Designing a minibinder for a Paenibacillus GAF domain-containing protein

The binder covers a surface of loops and helices on its target, a GAF domain-containing protein from Paenibacillus. On this surface, a hydrophobic patch of isoleucine, leucine and alanine lies among positively charged arginine and lysine side chains.

Target sequence: MTPTTVHIENILQRLTEITLSDFTAIGTANTHTRKIQWRPYFGSISSRTVKIKQQIYSGLTGDALRTGRFLQSNAANSHATDYSEAIMLIEKLKHIAVWPIYHKGQQCRVVILIGKREQVSYEPHQITAAAKLIEELEQNGDFPMLCFNESVPCK

Starting binder, 91 residues: MRIILIHRGPAVPYTLPDDDPVYIAAFIEEDLRRAREAYRRSGDESLLPAIAQLEAALAQADRVADEDEEGNGFPDDTEIYIPIPYPLPNQ

Predicted starting complex, target first:
Amino acid sequence: MTPTTVHIENILQRLTEITLSDFTAIGTANTHTRKIQWRPYFGSISSRTVKIKQQIYSGLTGDALRTGRFLQSNAANSHATDYSEAIMLIEKLKHIAVWPIYHKGQQCRVVILIGKREQVSYEPHQITAAAKLIEELEQNGDFPMLCFNESVPCK
Amino acid sequence: MRIILIHRGPAVPYTLPDDDPVYIAAFIEEDLRRAREAYRRSGDESLLPAIAQLEAALAQADRVADEDEEGNGFPDDTEIYIPIPYPLPNQ
Repeated sequence: MTPTTVHIENILQRLTEITLSDFTAIGTANTHTRKIQWRPYFGSISSRTVKIKQQIYSGLTGDALRTGRFLQSNAANSHATDYSEAIMLIEKLKHIAVWPIYHKGQQCRVVILIGKREQVSYEPHQITAAAKLIEELEQNGDFPMLCFNESVPCK
Repeated sequence: MRIILIHRGPAVPYTLPDDDPVYIAAFIEEDLRRAREAYRRSGDESLLPAIAQLEAALAQADRVADEDEEGNGFPDDTEIYIPIPYPLPNQ
């Protein structure tokens, strides 16, 4: 296990704690294969999660990658989200929030996902605290190894 | 490679939002769980053939997912047909 992997896992644990999530993960999009792989992650209940090859533009994660914006699922429309993307089905997530990750102002085809197994929205202070942590990590350079370690477009 | 879920009745393709064998196995497993729960609540023995069919479908989907992960690879144009009960036994 590399030092970068251990560091990112510690970040996911911290995100889980400050948001009271059941599951947190890094999704890395490979534009050549057009798939997302979820690793590392924290709080998994399924041995299938490490094997997921999710379509890059499917579901809320796909919307976040496409728009470059933070998104979270609509709690009022809970029934429609259970099957929209593999990570939600496999980890039994009923509410998720997704941040696309930036390096030096450029999106790098990496997302951070947090999720709950109950249909309950995140409180605003939880979202704010998570966003602040993610922004600090982006500025301190903690994500560049993820952005360069995958098939993230340099152009 | 594509995995195509098919019903035994009228041949209407069941469209899923993702073609990942891992996702498809998880989808079938969830339907199986719901069917087993419905049987436990109702005692309706007419569900047993659907449950058996879902069990076979899950085993097939898991084999495809395992072979894909092991790098045994399917050609890109491979189509694999997995029969599922129609209608799906869920609420």

The binder's first helix lays V22, Y23 and A26 against target I52, A86, L89 and I90. The loop before that helix meets target K53 and Q55, while acidic side chains on both binder helices pair with target R48, K51 and K92.

All structures and binding outcomes here are computed, not measured. Each round makes substitutions in the running best, initially the starting binder, and is judged against it.

1. What do E29Q, D62E and D66E do? Binder E29 and D62 form salt bridges with target R48, and D66 with target K51. Result: They are predicted to impair binding greatly, and no reliable pose emerges. Removing a charge while lengthening the other acids may upset the pairing.

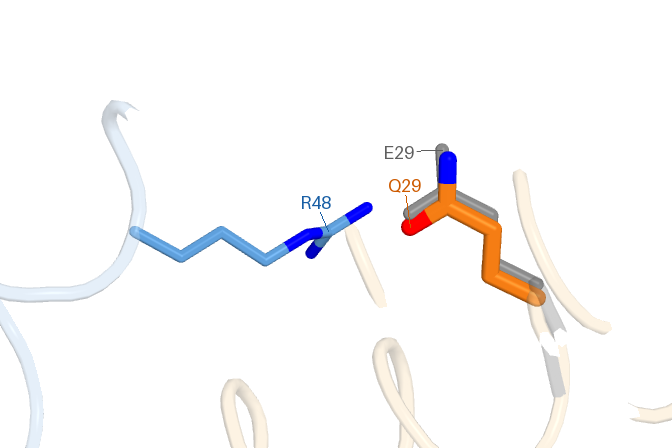
E29Q overlaid on the earlier pose, with the old side chain gray, the new one orange and target R48 blue. Here and below, any dashes link polar atoms that lie close in one sampled model; the text follows the consensus of the predictions, so the two can differ.

2. How do V12R, D20N and Y23F fare? V12 has no stable contact. D20 rests on target K53 and hydrogen-bonds to its backbone; Y23 bonds to the target's Y83 backbone and touches A86 and L89. Result: Predicted binding is severely impaired. The binder's placement is uncertain, so the cause is unclear.

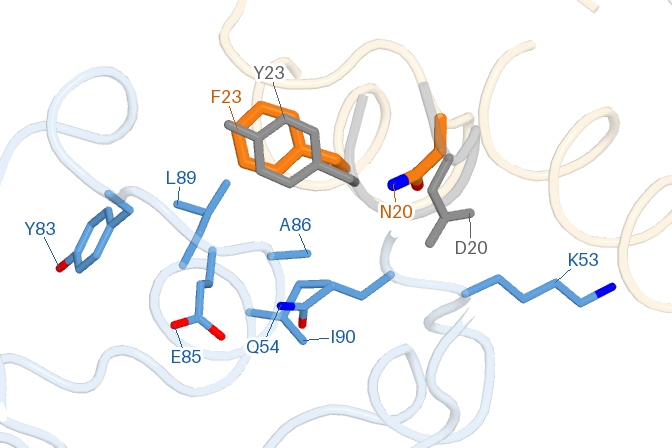
Y23F and D20N with target K53, Y83, A86 and L89.

3. What about D20E, A25I and L58R? D20 holds the target's K53 backbone, while A25 and L58 graze target R48. Result: The set is predicted to impair binding sharply, leaving no dependable pose. A longer acid may misplace the backbone bond, and arginine may repel R48.

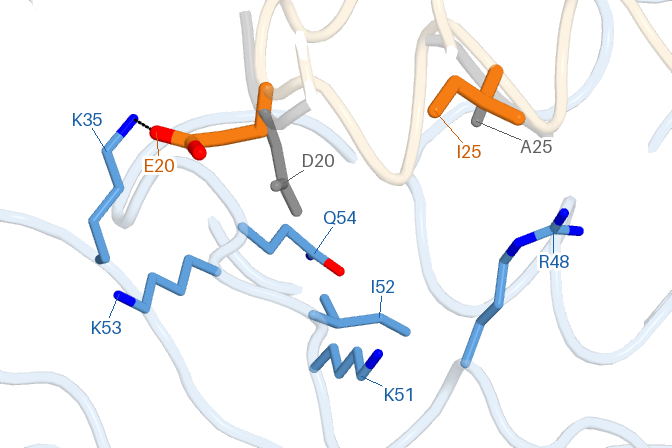
D20E and A25I near target R48, I52 and K53.

4. What follows from D18E, D20Y and E29A? D18 and D20 hydrogen-bond to the target backbone at Q55 and K53 respectively, and E29 pairs with target R48. Result: A large impairment of binding is predicted, without a settled pose. Loop crowding and the missing salt bridge could both contribute.

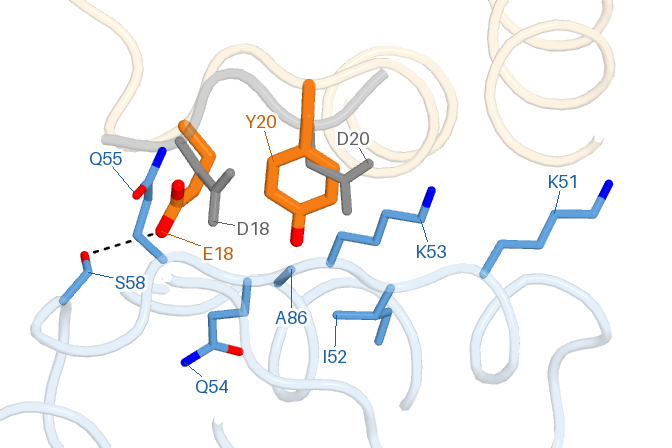
D18E and D20Y beside target K53, Q54 and Q55.

5. Do A57R, D62R and E67I change binding? Only D62 has a steady partner, target R48. Result: They are predicted to impair it heavily, and the binder finds no clear position. An arginine facing R48 plausibly turns attraction into repulsion.

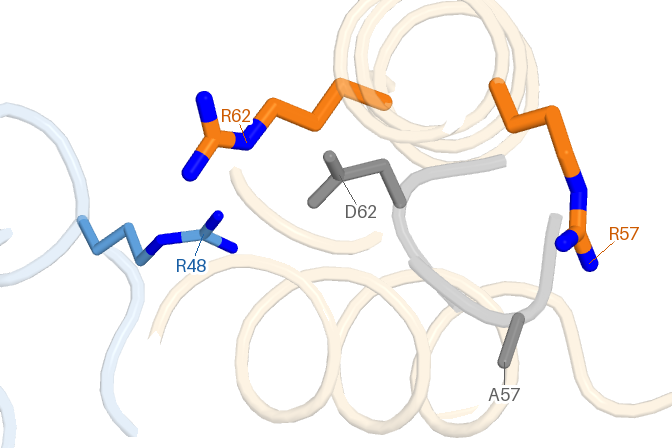
D62R and A57R overlaid on the earlier pose, with target R48.

6. What happens with D20G, R34W and D62M? D20 bonds to target K53, R34 brushes target Y83, and D62 pairs with target R48. Result: Modelled binding is greatly impaired, with no trustworthy pose. Glycine may loosen the loop, and methionine cannot form a salt bridge.

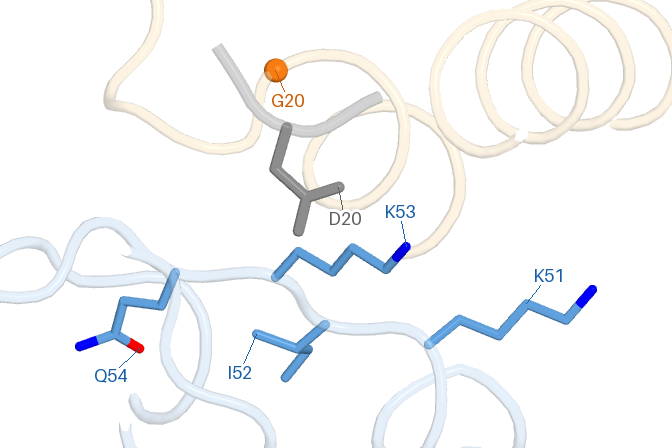
D20G with target K51, I52, K53 and Q54.

7. How does the binder take D20Q, A25V and A26I? D20 bonds to target K53, A25 skims target R48, and A26 sits against target L89 and I90. Result: This combination is predicted to impair binding severely, and its placement is unresolved. Branched side chains may hold the helix off the surface, though losing D20 could suffice.

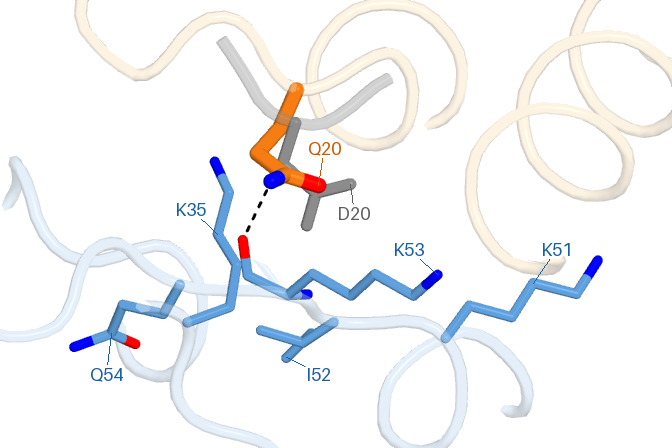
D20Q near target K35, I52 and K53.

8. What comes of D62R, D68E and E79L? D62 and D68 pair with target R48 and K53 respectively; E79 has no lasting contact. Result: Binding is predicted to be strongly impaired, with no credible pose. The charge reversal shared with round 5 is the likeliest suspect.

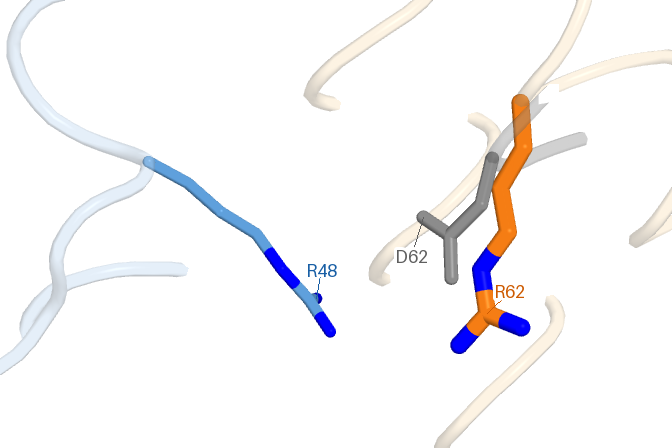
D62R and target R48.

9. Where do D20N, D62R and V64I lead? D20 engages target K53 and D62 target R48, while V64 has no steady partner. Result: They are predicted to impair binding greatly, and the pose is uncertain. Losing negative charge against a positive surface may be responsible. The starting binder remains the running best.

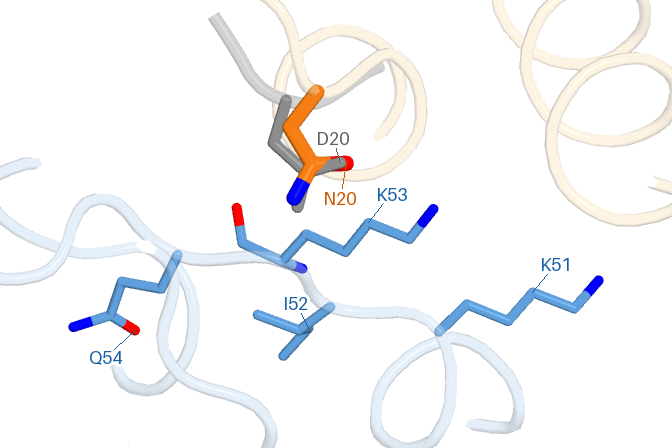
D20N overlaid on the earlier pose, with target I52, K53 and Q54.

10. What is the effect of R8E, Y23F and V64I? R8 and V64 lack stable contacts; Y23 bonds to the target's Y83 backbone and lies against A86 and L89. Result: The set is predicted to improve binding and becomes the running best. F23 keeps the packing without the hydrogen bond, binder F27 gains target L89, and binder D19 loses its salt bridge to target K35. E8 and I64 still lack steady partners. Phenylalanine may suit the hydrophobic patch better, but no substitution can be credited alone.

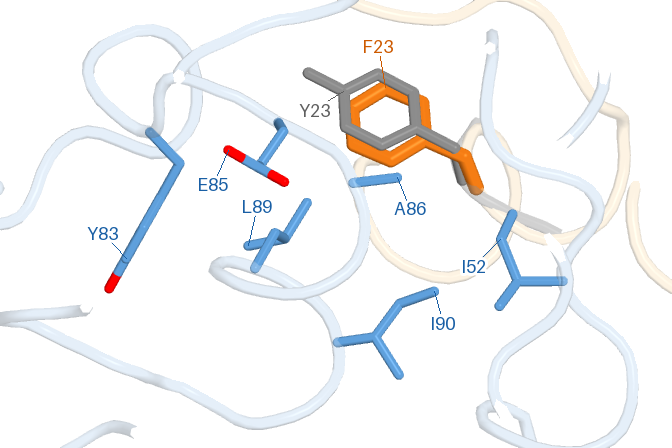
Y23F among target Y83, A86, L89 and I90.

11. What do F23E, A26L and F27Y bring? All the old residues touch target L89, and F23 also meets target A86. Result: A severe impairment of binding is predicted, with no reliable placement. Burying a charge in the hydrophobic patch is probably costly, and leucine may crowd it.

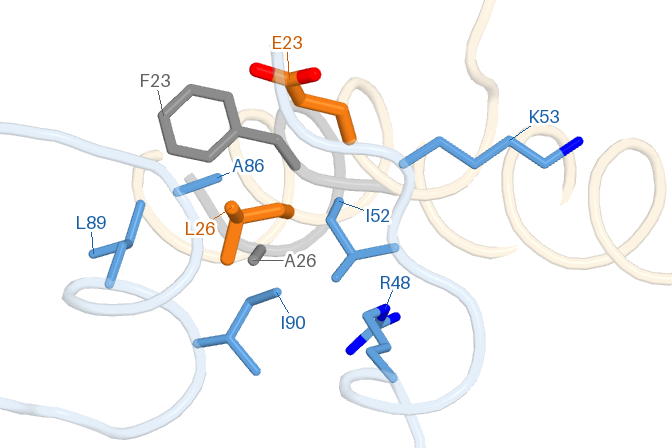
A26L and F23E with target I52, A86, L89 and I90.

12. Does P13D matter? This loop proline has no steady target contact. Result: It is predicted to impair binding and is dropped. D13 has no partner either. Binder D19 regains target K35, among other gains, but binder P17 loses a backbone hydrogen bond to target S58, and D18 and D20 leave target A86 and I52. Proline's rigidity may help position the loop.

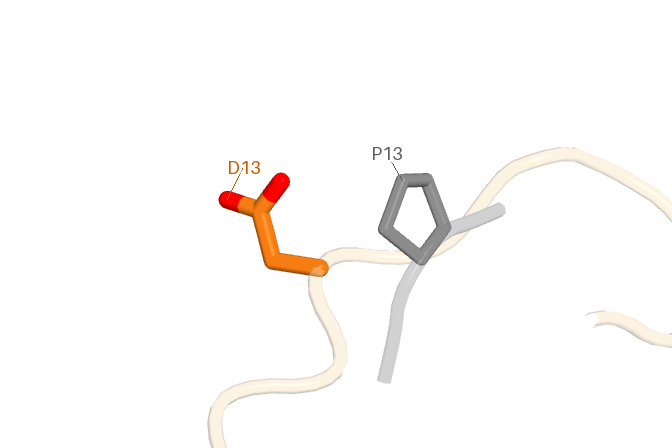
P13D, with the old binder overlaid on the new pose and no target residue close enough to draw.

13. What does D62E do alone? D62 forms a salt bridge with target R48. Result: Predicted binding is impaired, so the running best stands. E62 keeps the bridge and binder D19 regains target K35, but binder F27 loses target L89. In this background, the longer acid may shift the helices unfavorably.

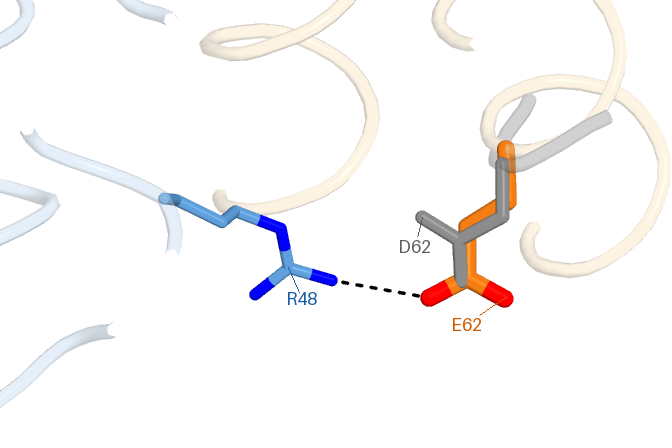
D62E beside target R48.

14. How does D31N fare? D31, in the first helix, has no lasting target contact. Result: It is predicted to improve binding and is carried forward. N31 only grazes target A80, but binder R34 now bonds to the target's S78 backbone, and binder Y86 and P89 rest on target T81. Removing the charge may let this face approach a target stretch that includes the acidic D82.

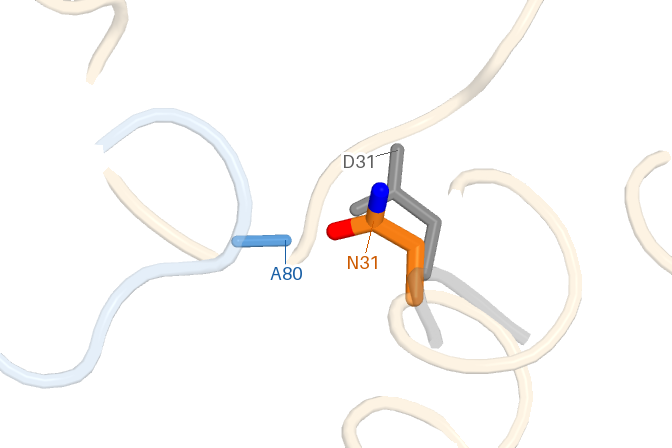
D31N with target A80.

15. What happens with F23Y, F27Y and D62R? F23 touches target A86 and L89, F27 touches target A80, T81 and L89, and D62 pairs with target R48. Result: Together they are predicted to impair binding greatly and are discarded. The pose shifts: Y23 bonds to the target's Y83 backbone again, Y27 leaves L89 for Y83, and R62 sits near the like-charged R48. Repulsion and added hydroxyls at the hydrophobic patch are both plausible causes.

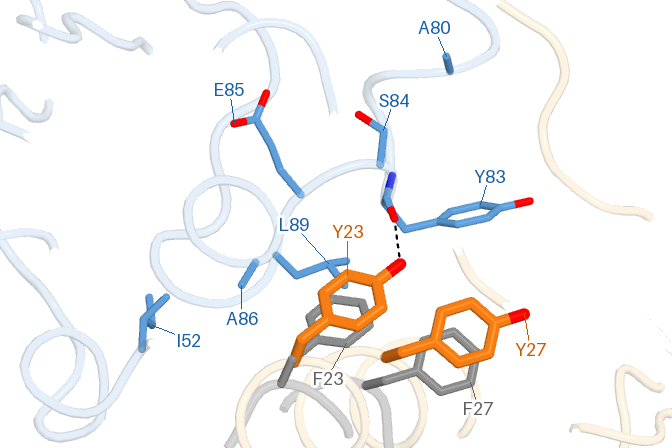
F23Y and F27Y with target A80, Y83, A86 and L89.

16. What about P10R, D62E and T78I? P10, in a loop, and T78, in a strand, lack steady contacts; D62 pairs with target R48. Result: Binding is predicted to improve, and all three join the running best. E62 keeps the bridge, while R10 and I78 have no stable partners. Binder A26 gains target R48, but binder Y14, F27 and R34 lose target T81, A80 and S78 respectively. The contacts do not explain the gain. Given round 13, the companion substitutions or the N31 background probably matter.

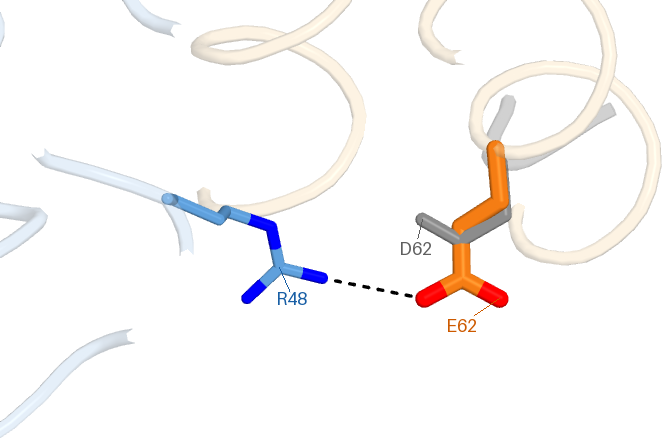
D62E with target R48.

17. What does P17E do? P17 makes a backbone hydrogen bond to target S58 and lies against target S84 and E85. Result: It is predicted to impair binding sharply and is not kept. E17 merely touches S58. Despite some gains elsewhere, binder D18, D20 and F27 lose their packing against target A86, I52 and L89 respectively. The loop may need proline's stiffness, and glutamate may be repelled by target E85.

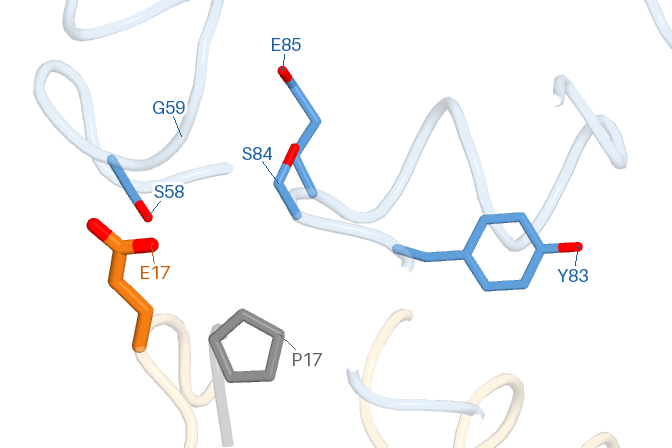
P17E near target S58, S84 and E85.

The best design overall comes from round 16 and carries R8E, P10R, Y23F, D31N, D62E, V64I and T78I. These are predicted to improve binding greatly over the start, and the interface is modelled with confidence.

Final sequence: MRIILIHEGRAVPYTLPDDDPVFIAAFIEENLRRAREAYRRSGDESLLPAIAQLEAALAQAERIADEDEEGNGFPDDIEIYIPIPYPLPNQ

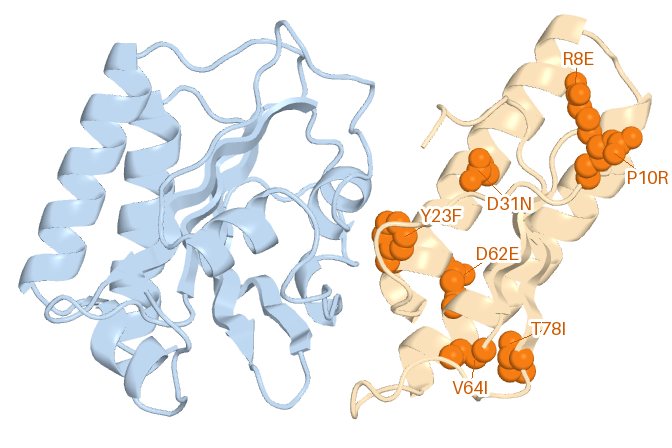
The final complex, with the target pale blue, the binder pale orange and side chains that differ from the start as orange spheres.

What does this target want from a binder? The predictions favor a hydrophobic helix face, with V22 on target I52, F23 on target A86 and L89, and a small A26 and aromatic F27 on L89. Combinations that enlarge position 26 or add polarity to the phenylalanines fare poorly.

They also favor surrounding acids: E29 and an acid at 62 for target R48, E30 for target K92, and D66 for target K51. The choice between aspartate and glutamate at 62 appears to depend on context. Arginine there always accompanies a large predicted impairment, although it is never tested alone. Acid is not preferred everywhere, since neutral asparagine does better at 31.

In the binder loop, the predictions favor keeping P13 and P17, each supported by a single substitution, along with the aspartates that meet target I52 through Q55. Every replacement of D20 fares badly, though always alongside other changes. Finally, extra polar contacts are a poor guide by themselves: the salt bridge to target K35 returns in several designs with weaker predicted binding and is absent from the best.